Reshaping a minibinder against translation initiation factor 2

The surface this binder covers is made of two helical stretches and the loop between them. One stretch is rich in glutamate, the other carries an arginine and a lysine, and hydrophobic side chains lie among the charges. The target is translation initiation factor 2 from Eubacteriales, possibly just one domain of it.

Target sequence: MEKFENMTKQELEMKLQELKDLHEEVLEEREMILGQRNVHLSSRLVTKYAKEIAEIEANIAFVEALIAQRDR

Starting binder, 81 residues: PSAMEKIEEILERLGIPPYYNIVFKRFAKRIERNSPPEERQRKIEKLEGVLRFLFDKGLTPEEVVEVAILAPDEIYKILDN

Folding the sequences together gives this model.
């Protein structure tokens, strides 16, 4: 569990940008690694990327909700 | 040179194809984010040690890369201690 609830709005906005950058990087990595046509890929890699991407997306949504809460 | 540049040199020396450099960006960023400049070289050497250990166990470059993808947290623990 990240400690997002204790962050200021500015800290949350910085964290959100970090999460969005990470999301883009992991998506790019997944496409390169899973897109290899001539390599036998472990099904564990497919699951690993799916889990990691889902976790990043959940964190983005949570941080976005906290930022919106602070704007109210 | 950046942590990523040093890591790319290590990967080349170890025979890991450059296609896989993208997998190691997360380790380079963690080293730079979590370490003052004077500690970064030591942590880069720890990463090289992990990769050499895996090769010493008989893993292929592709298998070493797979370990880095599947178990980044275990590698982070080594880098951070």
């Amino acid at each position: 569990m990240e400690k997002f609830e204790n962050m200021t709005k500015q800290e949350l906005e910085m964290k959100l940008q970090e999460l969005k950058d990470l999301h883009e990087e992991v998506l790019e990595e997944r496409e390169m690694i899973l897109g290899q046509r001539n390599v036998h890929l472990s099904s564990r890699l497919v699951t690993k990327y799916a889990k990691e991407i889902a976790e990043i997306e959940a964190n983005i949504a949570f941080v976005e909700a906290l930022i919106a809460q602070r704007d109210r | 040179p950046s942590a990523m540049e040093k890591i790319e040199e290590i990967l080349e020396r170890l025979g890991i194809p450059p296609y896989y450099n993208i997998v190691f960006k997360r380790f380079a960023k963690r080293i730079e984010r979590n370490s003052p400049p004077e500690e970064r070289q030591r942590k880069i050497e720890k990463l090289e040690g992990v990769l050499r250990f895996l090769f010493d166990k008989g893993l292929t470059p592709e298998e070493v890369v797979e370990v880095a993808i599947l178990a980044p947290d275990e590698i982070y623990k080594i880098l951070d201690n």

The binder meets the target with its second and fourth helices. All structures and binding effects here come from prediction, not measurement. Each candidate is built on the parent, the best design so far, and compared with it. Replaced residues are always the binder's, and the residues they touch are the target's.

The binder's L70, on helix 4, rests against R44, L45 and K48. Would L70->E make predicted binding worse or better? Worse. The glutamate forms a salt bridge with R44 and keeps L45 but gives up K48, while the binder's E66 loses its hydrogen bond to S42. Placing two negative charges a helical turn apart may cost more than the bridge repays.

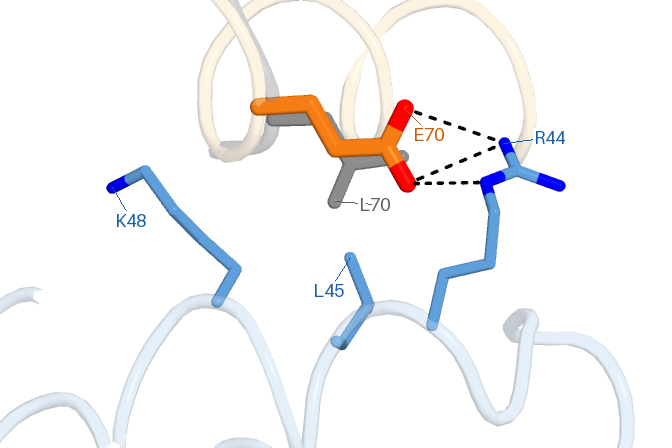
L70->E near the target's R44, L45 and K48, with the old side chain gray, the new one orange and target residues blue. Dashes in these pictures mark polar contacts in a single prediction; the text counts only contacts that most of the models share.

Farther along that helix, P72 leans on K48. Would P72->S count as affinity-maturing in the model? Yes, predicted affinity improves. Serine hydrogen-bonds to K48, which no longer bonds to the backbone of the binder's I69 or sits close to the binder's like-charged R26. A small hydroxyl probably suits this charged edge better than a proline ring. This candidate becomes the parent.

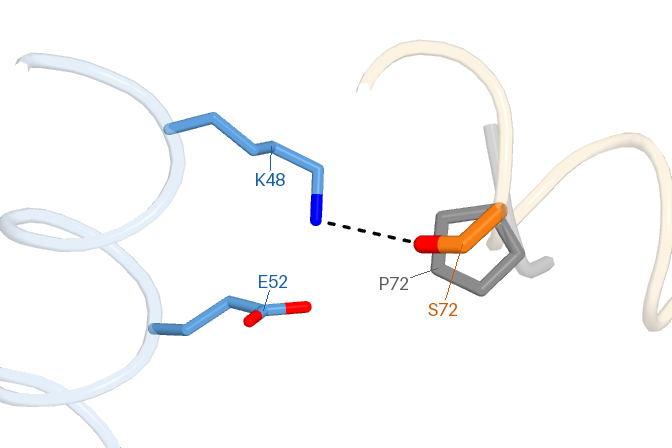
P72->S with the target's K48 and E52.

On helix 2, K29 makes a salt bridge with E25. Is the K29->R candidate predicted to bind worse than the parent? No, they are comparable. Arginine makes the same bridge, so either positive side chain seems to serve. The parent keeps its lysine.

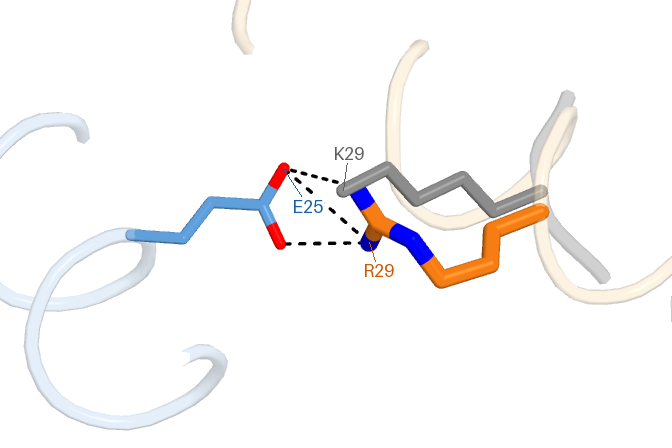
K29->R with the target's E25.

Also on helix 2, I22 lies against E28, E29 and M32, while R26 touches V26 and forms salt bridges with E29 and E52. Is I22->L + R26->Y a predicted improvement? No, it is a large step backward. The binder shifts to a different pose, with leucine touching only M32 and tyrosine lying on E28, E29 and M32. Losing both bridges is a plausible cause, though the two replacements cannot be separated here.

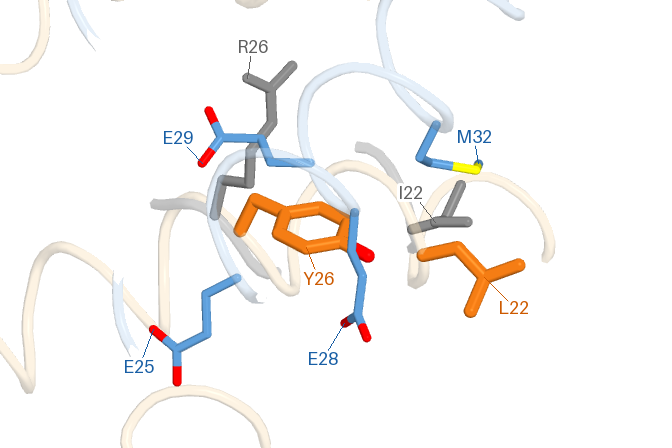
I22->L + R26->Y with the target's E25, E28, E29 and M32, the old binder superimposed on the new pose.

In the parent carrying S72, L70 still contacts R44, L45 and K48. Would L70->E weaken or strengthen modelled binding in this setting? It weakens it. Glutamate again pairs with R44 and touches L45 but not K48. With the binder's E66 still nearby, the trade again seems a poor one.

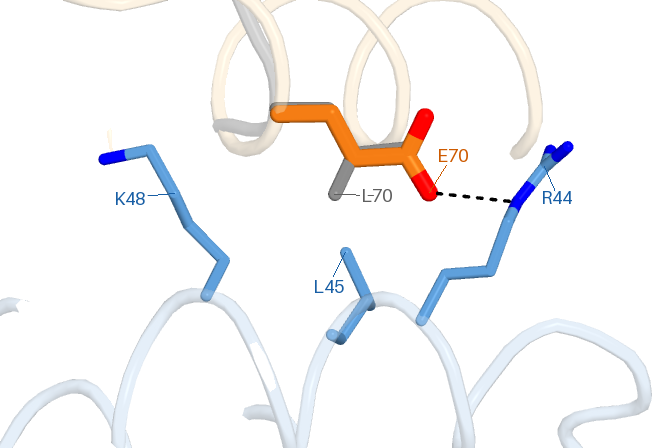
L70->E with the target's R44, L45 and K48.

R33, on helix 2, only grazes E18. Would R33->K be expected to mature affinity? No, predicted affinity stays about level. Lysine keeps the charge and the faint contact, suggesting a position at the margin of the interface. The parent is unchanged.

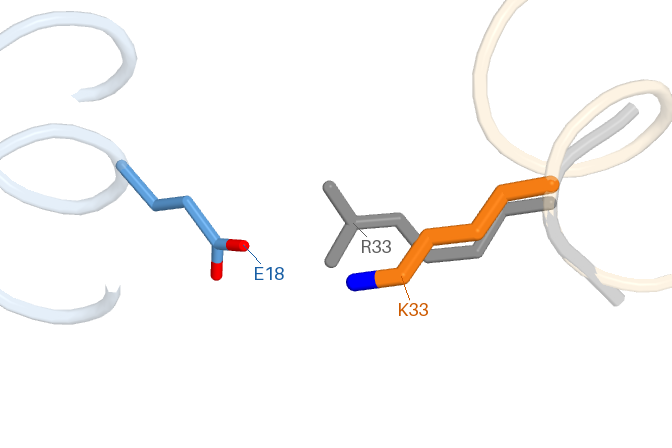
R33->K with the target's E18.

I22 covers E28, E29 and M32, and on helix 4, E66 hydrogen-bonds to S42 and touches L45. Is I22->F + E66->Q computed to bind worse than the parent? Yes, worse. Phenylalanine contacts E29, M32 and I33, leaving E28. Glutamine bonds to the backbone of H40 and S42 and touches L41 and L45, while the binder's L70 loses K48. These contacts do not clearly explain the decline.

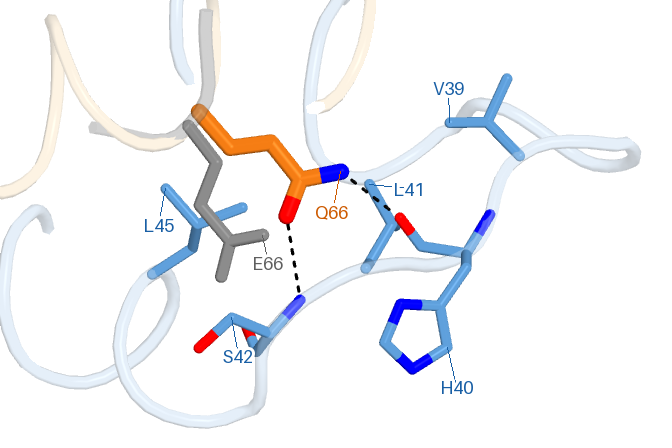
E66->Q with the target's V39, H40, L41, S42 and L45.

Does I22->Y alone, at that same spot over E28, E29 and M32, improve on the parent in the prediction? No, it falls far behind. Tyrosine hydrogen-bonds to E28 and lies against E28 and E29, but leaves M32. The ring probably fits less well than compact, branched isoleucine, and one polar bond does not compensate.

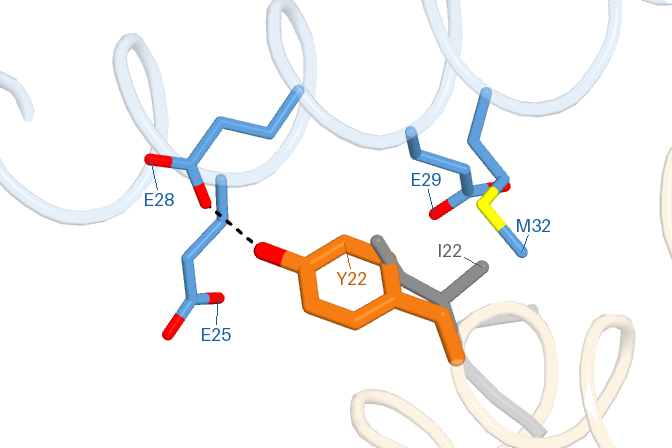
I22->Y with the target's E25, E28, E29 and M32.

On helix 2, Y19 lies against M32 and Q36 and hydrogen-bonds to the M32 backbone, while V23 touches I33. Would Y19->E + V23->T help or hurt predicted binding? It hurts a great deal. Threonine keeps I33, but glutamate retains only Q36. Both ties to M32 are gone, and making two side chains more polar may also suit this greasy patch poorly.

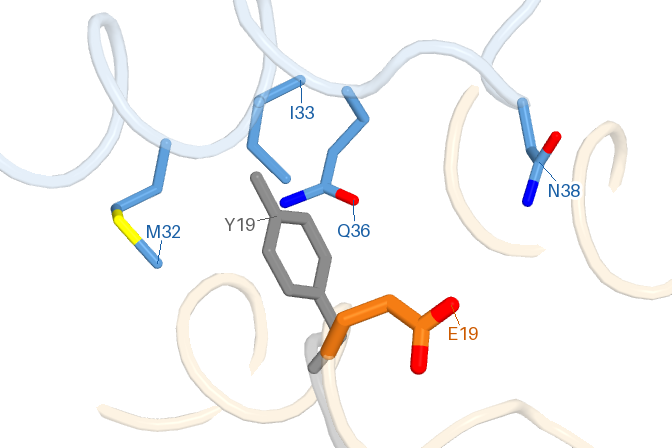
Y19->E with the target's M32, I33, Q36 and N38.

R26 bridges E29 and E52, and E66 contacts S42 and L45. Would R26->G + E66->D be affinity-maturing in the model? No, predicted affinity erodes sharply. The binder has no reliable placement, so new contacts cannot be read. Glycine cannot form arginine's bridges and tends to loosen helices, and aspartate has a shorter reach, so either could contribute.

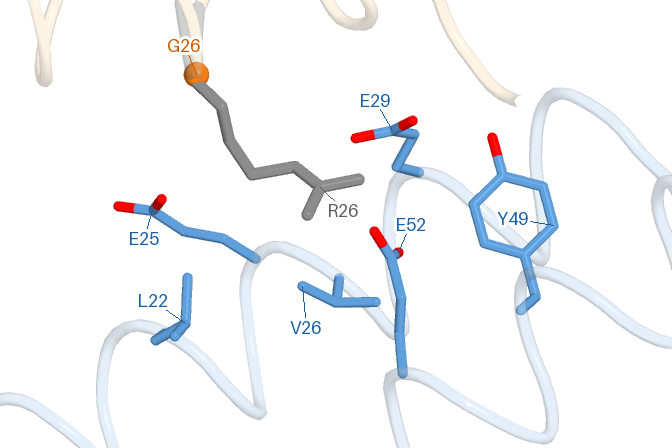
R26->G with the target's L22, E25, V26, E29, Y49 and E52, the candidate overlaid on the earlier design's pose.

Is R26->Y on its own, replacing the side chain that touches V26 and pairs with E29 and E52, expected to bind worse than the parent? Yes, far worse. The prediction settles on no dependable arrangement. This isolates position 26 and suggests that a neutral ring cannot stand in for a positive charge between two glutamates.

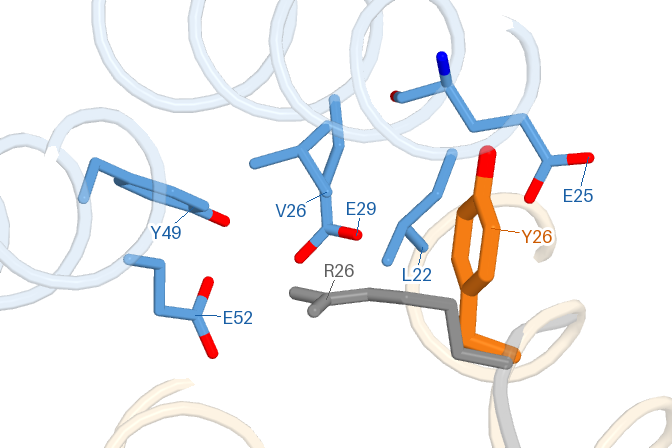
R26->Y with the target's L22, E25, V26, E29, Y49 and E52, the candidate overlaid on the earlier design's pose.

V23 on helix 2 and I69 on helix 4 both touch I33, and I69 also reaches L45 and Y49. Is V23->L + I69->L a predicted step forward? No, it is a long step back, with the docking left uncertain. Both positions stay hydrophobic, so size or branching may matter here, though neither replacement is tested alone.

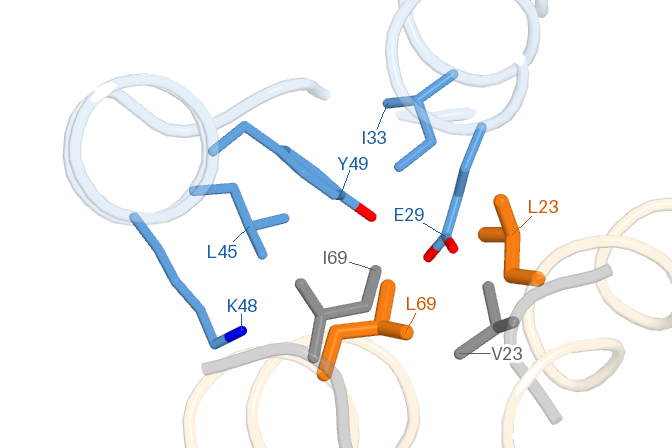
V23->L + I69->L with the target's E29, I33, L45, K48 and Y49.

Would I22->A, shortening the side chain that spans E28, E29 and M32, make modelled binding worse or better? Much worse. Alanine reaches only M32, and the binder's Y20 stops resting against Q36. A methyl group is probably too small to fill the space that isoleucine occupies.

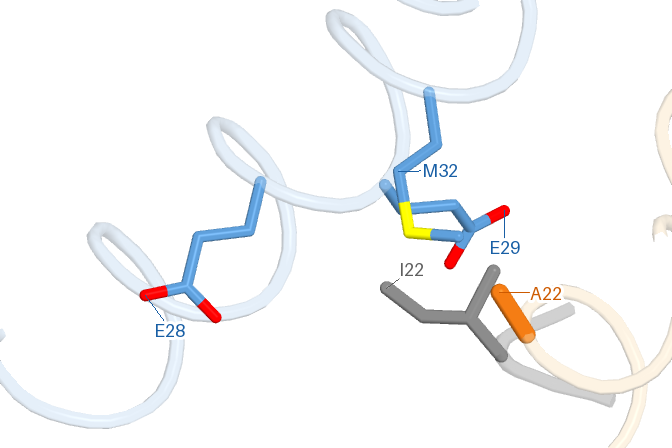
I22->A with the target's E28, E29 and M32.

On helix 4, E66 contacts S42 and L45, and L70 contacts R44, L45 and K48. Would E66->F + L70->E be predicted to mature affinity? Yes, it would. Phenylalanine nestles against I33, V39, L41 and L45. E70 takes over the hydrogen bond to S42, touches L45 and bridges to R44, and the binder's D73 gains a salt bridge with K48.

Since L70->E alone was unfavorable, the gain appears to depend on F66, which covers a hydrophobic patch and removes the neighboring negative charge. F66 is never tested without E70, so the two may cooperate. Both pass into the new parent.

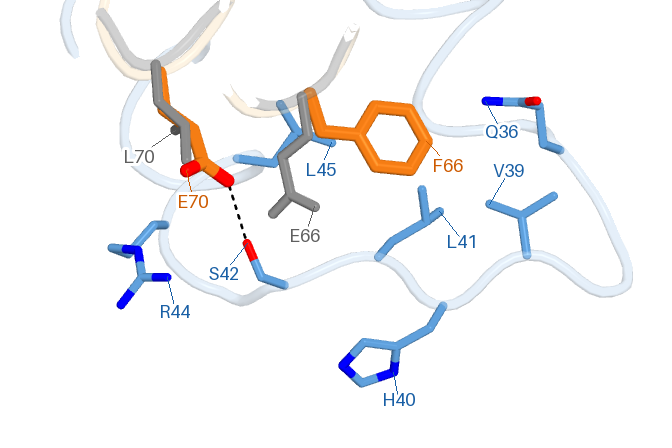
E66->F + L70->E with the target's Q36, V39, H40, L41, S42, R44 and L45.

V23 now touches E29 and I33, and F66 covers I33, V39, L41 and L45. Is V23->D + F66->N computed to bind worse than this parent? Yes, by a wide margin, and no trustworthy pose emerges. Aspartate would bring a negative charge near E29, and asparagine would leave much of the hydrophobic patch uncovered. Either could be responsible.

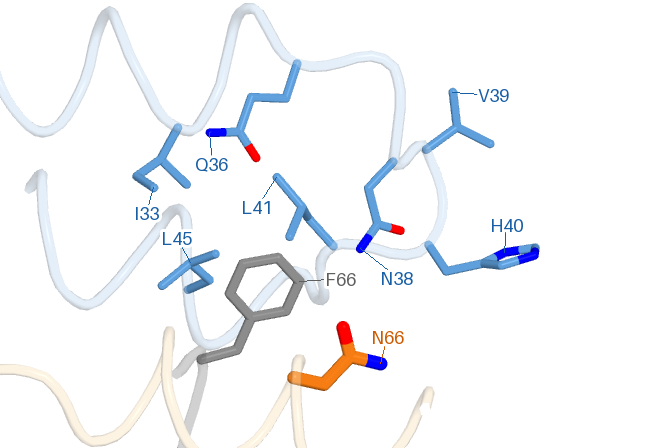
F66->N with the target's I33, Q36, N38, V39, H40, L41 and L45.

Y19 holds M32 and Q36, and R26 still pairs with E29 and E52. Does the model rate Y19->S + R26->Y an improvement? No, it is a major setback, with no clear binding position. R26->Y was already very damaging alone in the previous parent, so the effect of serine cannot be judged.

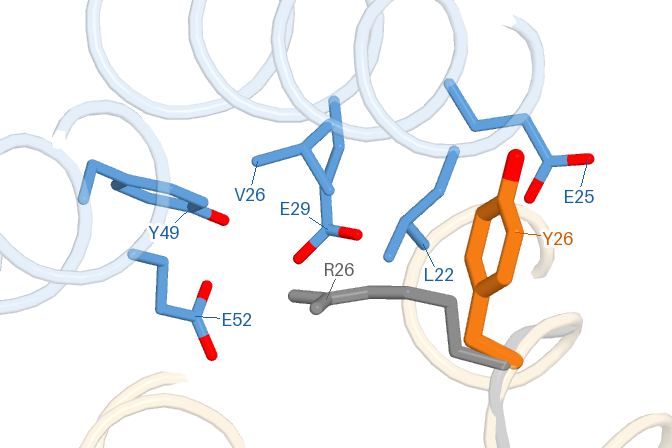
R26->Y with the target's L22, E25, V26, E29, Y49 and E52, the candidate overlaid on the earlier design's pose.

Would R26->N, at the same site beside V26, E29 and E52, lower or raise predicted affinity? It lowers it steeply, and the binder cannot be placed with confidence. Asparagine is polar but short and uncharged, so the site probably needs arginine's charge, its reach or both.

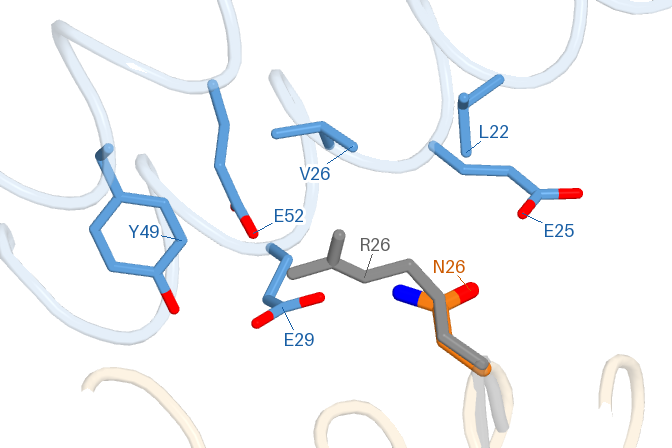
R26->N with the target's L22, E25, V26, E29, Y49 and E52, the candidate overlaid on the earlier design's pose.

Y19 and I22 both lie on M32, with Y19 also reaching Q36 and I22 reaching E28 and E29. Would Y19->W + I22->A count as affinity maturation in the prediction? No, modelled affinity erodes. Tryptophan only brushes M32 and Q36, without the backbone hydrogen bond, and alanine scarcely reaches E29. The larger ring apparently fails to make up for the lost contacts.

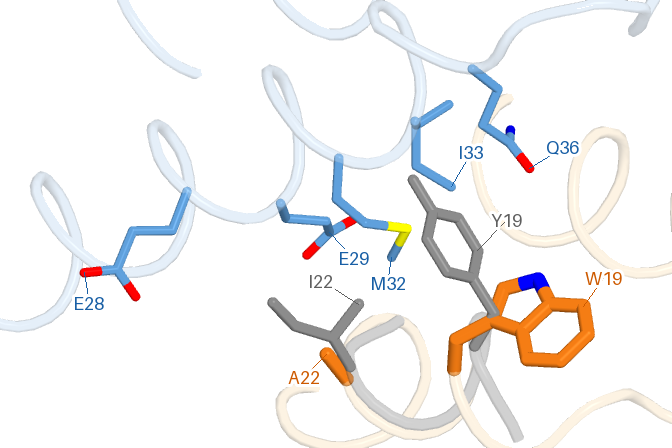
Y19->W + I22->A with the target's E28, E29, M32, I33 and Q36.

I22 sits over E28, E29 and M32, and I69 over I33, L45 and Y49. Is I22->D + I69->V expected to bind worse than the parent? Yes, much worse, and its placement is unresolved. Aspartate would face two glutamates and valine would offer less hydrophobic surface, but their shares of the loss are unknown.

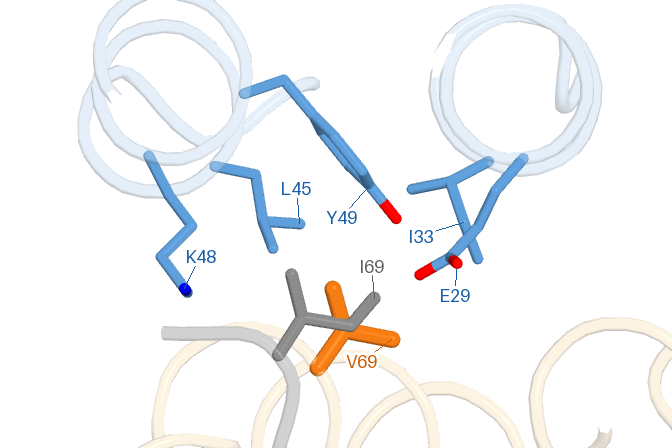
I69->V with the target's E29, I33, L45, K48 and Y49.

The best design overall carries E66->F + L70->E + P72->S. It is predicted to bind far better than the starting design, with a confidently modelled interface.

Final binder: PSAMEKIEEILERLGIPPYYNIVFKRFAKRIERNSPPEERQRKIEKLEGVLRFLFDKGLTPEEVVFVAIEASDEIYKILDN

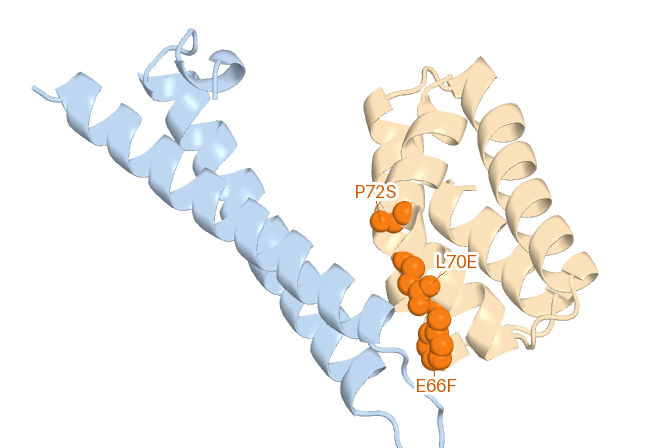
The final complex, with the target pale blue, the binder pale orange and side chains that differ from the start as orange spheres.

The predictions favor a hydrophobic center bordered by matched charges. On the binder's helix 2, that means a long, positive R26 between the target's E29 and E52, and isoleucine at 22 against M32. Y19, Y20 and V23 complete the cover over the target's M32, I33 and Q36, though none is tested alone. Position 29 accepts lysine or arginine opposite the target's E25.

On helix 4, the predictions favor F66 on the target's I33, V39, L41 and L45, with I69 beside it. E70 then suits the target's S42 and R44, S72 hydrogen-bonds to the target's K48 and E52, and D73 pairs with that same lysine.

They argue against neutral residues at 26, against shrinking I22 or making it aromatic, and against glutamate at 70 while 66 is still acidic. Polar replacements in the hydrophobic center also fare badly, although those are only seen in pairs.